Editing an antibody Fv against nucleoside 2-deoxyribosyltransferase

One arginine stood out on the target, a nucleoside 2-deoxyribosyltransferase from Lachnospiraceae: both chains of the starting antibody gathered around it. Every structure and binding outcome described here was computed, and none came from an assay.

Target sequence: MEKCFVIMPFEKNLDEVYHRLIKPTVEKKGYEVKRSDEIYGNQPIIEDITTEIRTANVLIADVTGKNPNVNYELGYAHALGKEVIIITQDINDIPFDYRHRRAIIYKTTDFDWKDKLEKALSRTLDVVMKK

Starting design: VH: QVQLVQSGAEVKKPGSSVKVSCKASGGSLSNLAVSWVRQAPGQGLEWMGRIISSLGDANYAQKFQGRVTITADESTSTAYMELSSLRSEDTAVYYCASSVIRDNEISTFLDIWGQGTMVTVSS VL: DIQMTQSPSSLSASVGDRVTITCRASQGIGKYLAWYQQKPGKAPKLLIYDANYLQTGVPSRFSGSGSGTDFTFTISSLQPEDIATYYCQQDRRYPFTFGGGTKVEIK

Here is the predicted structure of the unmutated complex.
Amino acid sequence: MEKCFVIMPFEKNLDEVYHRLIKPTVEKKGYEVKRSDEIYGNQPIIEDITTEIRTANVLIADVTGKNPNVNYELGYAHALGKEVIIITQDINDIPFDYRHRRAIIYKTTDFDWKDKLEKALSRTLDVVMKK
Amino acid sequence: QVQLVQSGAEVKKPGSSVKVSCKASGGSLSNLAVSWVRQAPGQGLEWMGRIISSLGDANYAQKFQGRVTITADESTSTAYMELSSLRSEDTAVYYCASSVIRDNEISTFLDIWGQGTMVTVSS
Amino acid sequence: DIQMTQSPSSLSASVGDRVTITCRASQGIGKYLAWYQQKPGKAPKLLIYDANYLQTGVPSRFSGSGSGTDFTFTISSLQPEDIATYYCQQDRRYPFTFGGGTKVEIK
């Protein structure tokens, strides 16, 4: 089973985006998916984020809000040459080094945002180079 | 639907510069990533660079770095490509082409093309 | 830079023939591959994006396939209006390079 690792801010509204949309969409494509914040009993544990990034076949990074931890992990993925799918709620949050890439923009204020994000993410998962 | 309309043909002397305009009509430039592609007579297509209008950042092929400037003016919905220090080998048709932000993505393929602008460099 | 090698450089076929054009990338590009049609004196027109997705309004006789480094563009039944030069383009990383083109003629 191929592995997908999700890099995103741990905010309440984005937590819902992950659990209700990103994770189900990625799982439907046949990936085992993890986010950098995994809860293991009563303690969130990601014992080696660098190992998860290194071993993932595809990465999804939500850069909404320019979160420093997301940018650090994205920088590590970049140094490894990993294929990263960029998603954001604001085009201006895309780091300069990633502006040459495609990006999925989603706005939770749009009536049909869930359907649009699901379709774009599904298509992009078909397009990316798996490594 | 969005259309890209380019400025007219130009004849230039070596060493001068040219600035080609590309106006978006039927839509807003803020939803476009505009690329410039040239084609010398009888030759293939050559990608020059791209700007994402809302970000204002342009990226260039290394071959053109230092001679090309790509800009966008959102108030007039017009993108520009300026090529300086012209040589005879810069004689080509110059196209603007856009990657429309389709619903919810910035794309990298070119789905809308301008009509092309012939630039002839001769002494 | 990712080099795109397109073959053949030209071909002639009869109306109704199946036409196949190939494109090879110098390194893996996933499915970040587009196909364009250019008729003489006209701007290129996008036919296929993401290797196998048909652009709106493009006839279904056009198709694409492949991933990684090897890609194929097919016209299932060549029509007189398909006389053109066809280009592939990778859009995985800058510069977004084109193949050398394939001129298609009708006998």

Numbering runs sequentially along each chain. Antibody residues are marked heavy or light, and all others belong to the target. The arginine, Arg102, formed salt bridges with light Asp50 and Asp91 and lay against heavy Thr108 and Phe109. The starting design served as the first running best.

Mutant 1. With heavy D57S and light D50L introduced, predicted binding weakened sharply. Heavy Asp57 in CDR-H2 had paired with Arg99 and rested on Phe96, while light Asp50 in CDR-L2 had paired with Arg102 and rested on Val127. The mutant could not be placed reliably on the target. Neither serine nor leucine can balance an arginine's charge, a plausible cause, though the edits' shares were unknown.

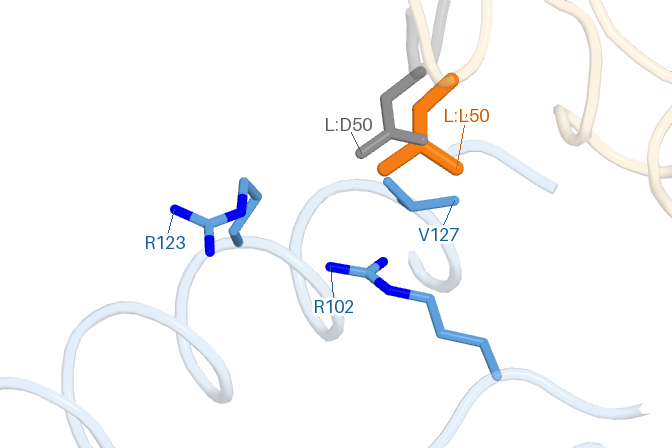
Light D50L near target Arg102, Arg123 and Val127, with the old side chain gray, the new one orange and target residues blue. Throughout, dashed lines are the polar contacts of just the one model drawn; the text goes by what most predictions agree on, which may be fewer bonds.

Mutant 2. The variant with heavy R50H and S54D seemed, in the model, to bind far less strongly than the running best. In CDR-H2, heavy Arg50 had only grazed Arg99 and His100, and heavy Ser54 had grazed Ile91 and Asn92. No trustworthy complex emerged, and such light contacts did not explain why.

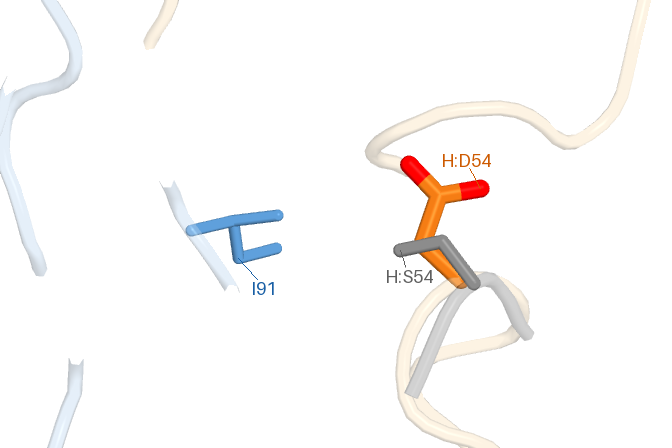
Heavy S54D near target Ile91.

Mutant 3. Once heavy D57G and light Y32H were considered, binding was expected to decrease steeply. Glycine removed the acid facing Arg99. Histidine shortened light Tyr32 in CDR-L1, which had hydrogen-bonded to Glu83 and lain against Arg102, Val127 and Val128. Either loss might account for the uncertain placement of this mutant.

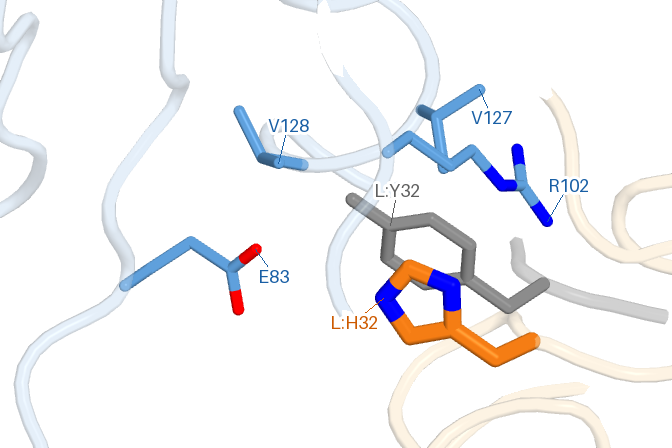
Light Y32H with target Glu83, Arg102, Val127 and Val128.

Mutant 4. Scoring heavy D103E and E105R, both in CDR-H3, suggested poorer binding. Heavy Glu105 had formed a salt bridge with Arg123; the arginine replacing it leaned on Ile104 and brought a like charge near Arg123. Heavy Glu103, like the aspartate before it, only skimmed the target, and heavy Asn104 stopped packing against Lys116. The charge reversal may have contributed, but it was not tested alone.

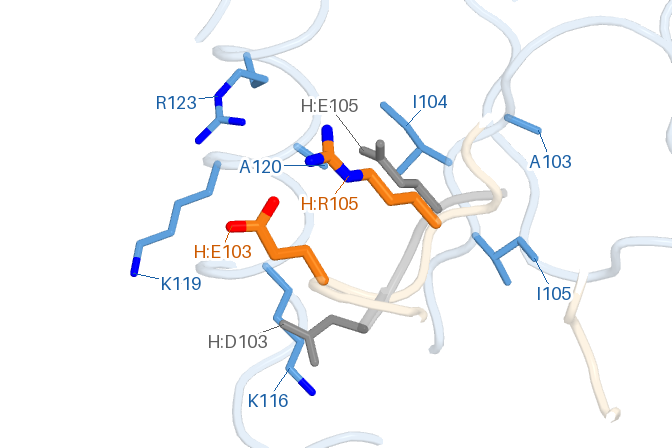
Heavy E105R and D103E with target Ile104, Lys116, Arg123 and their neighbours.

Mutant 5. When the binder took on heavy E105D and light R92I, its predicted engagement was impaired. The shorter heavy Asp105 settled against Ile104 instead of pairing with Arg123. In CDR-L3, isoleucine gave up light Arg92's salt bridge to Glu83 and found no lasting contact. Light Tyr32 also lost its hydrogen bond to Glu83, so neglect of that acid may have been part of the cost.

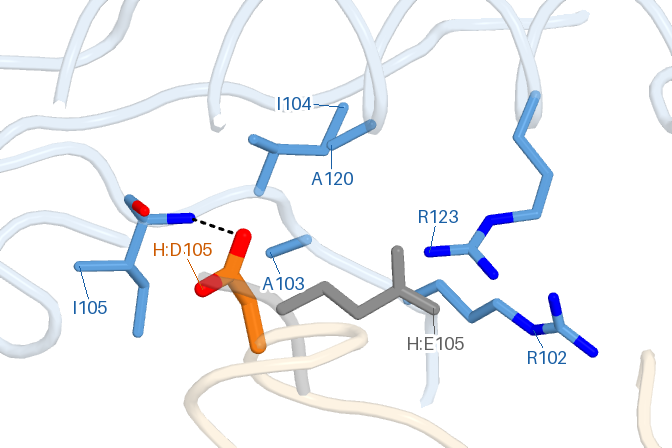
Heavy E105D with target residues including Ile104, Ala120 and Arg123.

Mutant 6. With heavy R102S and light I29P, the binder's computed affinity held about steady. Heavy position 102 in CDR-H3 made no stable contact either way, and light Pro29 in CDR-L1 lost a faint touch on Met129. Light Lys31's backbone bond to Val127 disappeared, as did the packing of light Tyr32 on Val128 and light Tyr53 on Arg123, while light Arg92 neared the like-charged Arg101. These losses were apparently tolerable, but the edits were not kept.

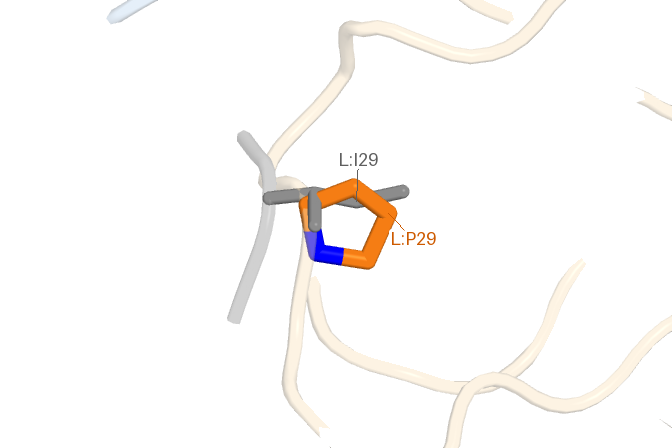
Light I29P, with no target residue close enough to be drawn.

Mutant 7. Introducing heavy L55M and T108V weakened predicted binding greatly. Heavy Leu55 in CDR-H2 had nestled against Ile91, Asn92 and Arg99, and heavy Thr108 in CDR-H3 had hydrogen-bonded to Arg102. The model found no convincing arrangement for the mutant. Valine has threonine's shape without its hydroxyl, making that bond a suspect, though the flexible methionine could also have mattered.

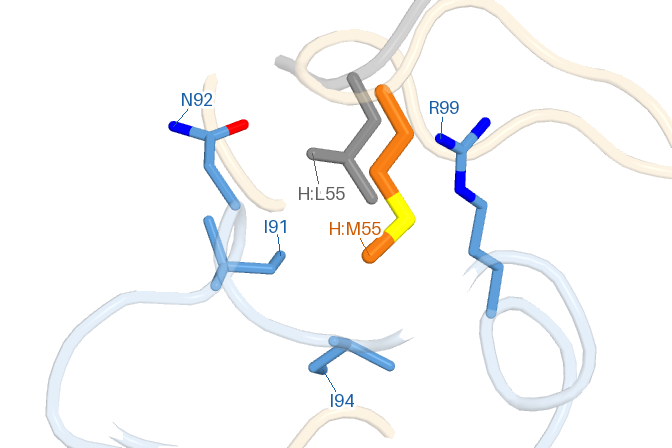
Heavy L55M with target Ile91, Asn92, Ile94 and Arg99.

Mutant 8. The variant with heavy I52E and light G30W was predicted to bind much less strongly than the running best. Heavy Ile52 in CDR-H2 had brushed Ile91 and Arg99, and light Gly30 in CDR-L1 had brushed Val127, Val128 and Met129. The mutant's position remained unresolved. Burying a charge or crowding in a large ring could each have been responsible.

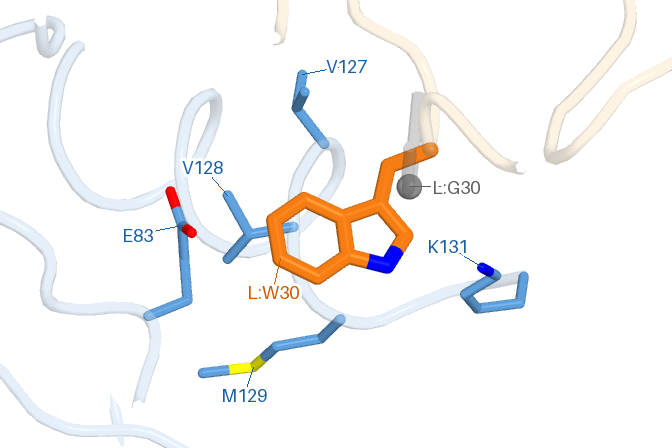
Light G30W with target Glu83, Val127, Val128, Met129 and Lys131.

Mutant 9. With heavy L55W and light G30T, binding was expected to stay level with the running best. Heavy Trp55 kept Ile91 and Arg99 and traded Asn92 for Ile94. Light Thr30 gained a hydrogen bond to the Val127 backbone, while heavy Asp57 came off Phe96. Gains and losses may have cancelled, and the edits were not kept.

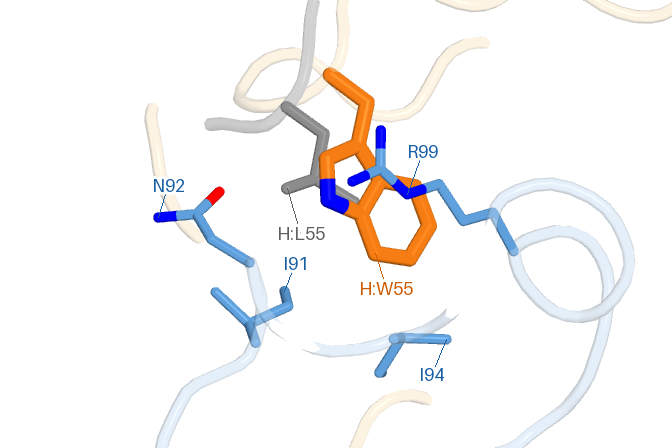
Heavy L55W with target Ile91, Asn92, Ile94 and Arg99.

Mutant 10. Scoring heavy L55Q and I106Y pointed to poorer binding. Heavy Gln55 hydrogen-bonded to Arg99 and the Ile91 backbone but no longer packed on Ile91 or Asn92. In CDR-H3, heavy Tyr106 retained the isoleucine's contacts with Ile91, Ala103 and Ile105 and added a bond to the Arg99 backbone. Heavy Ser54 also bonded to Asn92. Perhaps the new bonds did not repay the cost of taking polar groups out of water beside Ile91.

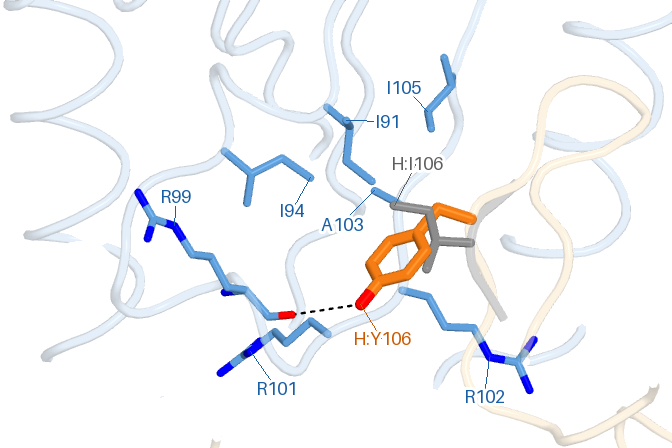
Heavy I106Y with target residues including Ile91, Arg99, Ala103 and Ile105.

Mutant 11. When the binder took on light Y49P and R93S, its predicted engagement was enhanced. Light Tyr49, in the framework, had made no lasting contact, and the proline only grazed Arg123. Light position 93 in CDR-L3 had no steady partner before or after. Heavy Glu105 even lost its salt bridge to Arg123, so that bridge looked dispensable. The contacts did not explain the gain, although shedding a positive charge might suit this arginine-rich site. Both edits entered the running best.

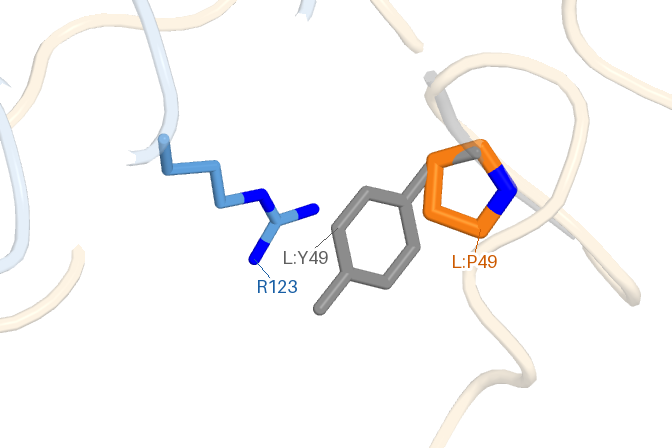
Light Y49P near target Arg123.

Mutant 12. With heavy S107L and light Y94L added, computed affinity rose. Heavy Leu107 in CDR-H3 touched Arg102 as lightly as the serine had, and light Leu94 in CDR-L3 took over the tyrosine's packing on His100. Elsewhere, the salt bridge from heavy Asp57 to Arg99, seen at the start, was regained, and heavy Arg102 approached the like-charged target Arg123. The leucines may have helped indirectly by reseating the loops. Both were carried forward.

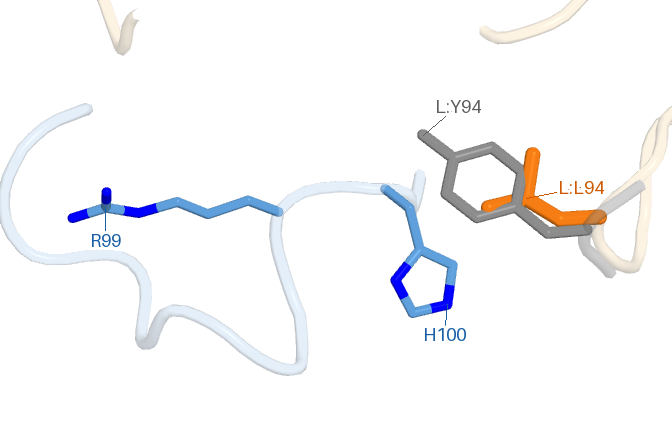
Light Y94L with target Arg99 and His100.

Mutant 13. Introducing heavy F109M and light G30N left predicted binding about the same. In CDR-H3, methionine reduced heavy Phe109's packing on Arg102 to a slight touch. Light Asn30 gained a hydrogen bond to Glu83 and rested on Val128, possibly compensating. The running best was unchanged.

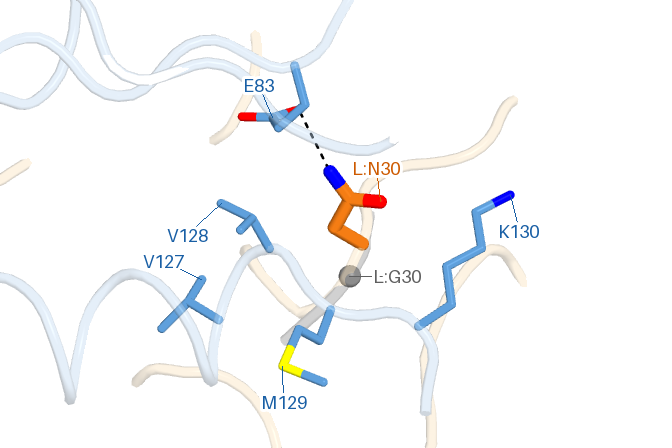
Light G30N with target residues including Glu83, Val127 and Val128.

Mutant 14. The variant with light Y32W and F96Y seemed, by prediction, to bind less strongly than the running best. Light Trp32 still covered Arg102, Val127 and Val128 but lost the hydrogen bond to Glu83. In CDR-L3, light Tyr96 turned a glancing contact with His100 into a bond to its backbone. This hinted that light Tyr32's hydroxyl mattered, although neither edit was isolated.

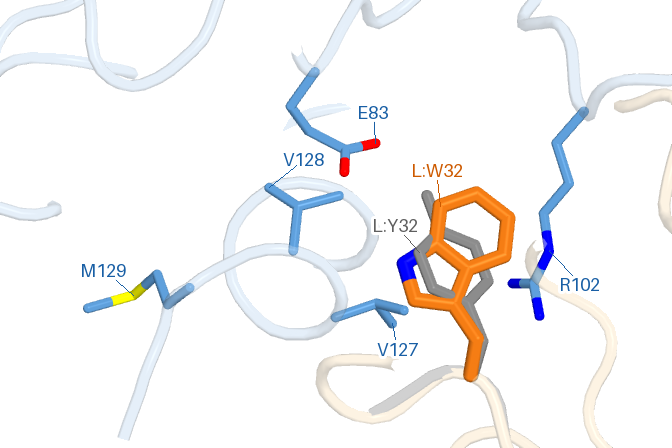
Light Y32W with target Glu83, Arg102, Val127, Val128 and Met129.

Mutant 15. Once heavy I106S and light Y32R were considered, binding was expected to fall far below the running best. Serine removed the nonpolar bulk that had met Ile91, Ala103 and Ile105, and arginine replaced an aromatic ring with a positive charge beside target Arg102. No dependable complex was found, and either change could have been the cause.

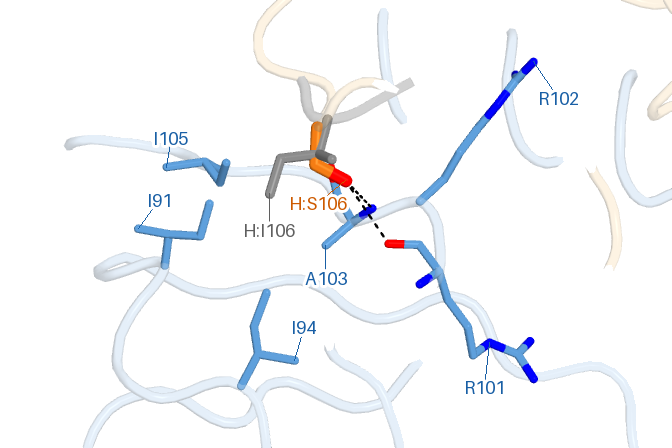
Heavy I106S with target residues including Ile91, Ala103 and Ile105.

The best design overall was mutant 12, carrying heavy S107L and light Y49P, R93S and Y94L. It was predicted to bind far better than the start, with a confidently modelled interface.

Final design: VH: QVQLVQSGAEVKKPGSSVKVSCKASGGSLSNLAVSWVRQAPGQGLEWMGRIISSLGDANYAQKFQGRVTITADESTSTAYMELSSLRSEDTAVYYCASSVIRDNEILTFLDIWGQGTMVTVSS VL: DIQMTQSPSSLSASVGDRVTITCRASQGIGKYLAWYQQKPGKAPKLLIPDANYLQTGVPSRFSGSGSGTDFTFTISSLQPEDIATYYCQQDRSLPFTFGGGTKVEIK

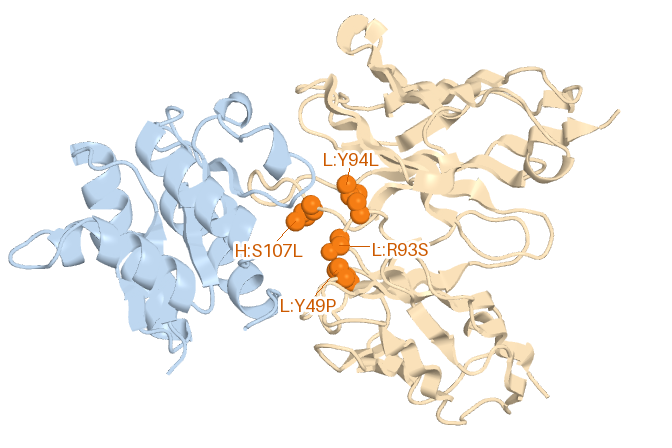
The whole final complex, with the target pale blue, the binder pale orange and side chains that differ from the start as orange spheres.

Because edits always came in pairs, lessons about single positions remained inferences. The predictions favored acids facing the target's arginines: light Asp50 and Asp91 at Arg102, with light Asp50 also reaching Arg123 in the final complex, and heavy Asp57 at Arg99. They favored a hydroxyl at heavy 108 for Arg102, and light Tyr32 and Arg92 as partners for Glu83. Around Ile91 they favored nonpolar side chains, namely leucine or perhaps tryptophan at heavy 55 and isoleucine at heavy 106. CDR-H3 was further anchored by backbone bonds from heavy Asn104 to Ile105 and from heavy Ile106 to Ala103.

The predicted gains came at the margins, while this core was left intact. The changes to avoid were those found in the weaker mutants: removing heavy Asp57 or light Asp50, replacing light Tyr32, putting polar groups beside Ile91, and placing tryptophan at light 30, where smaller threonine and asparagine were tolerated.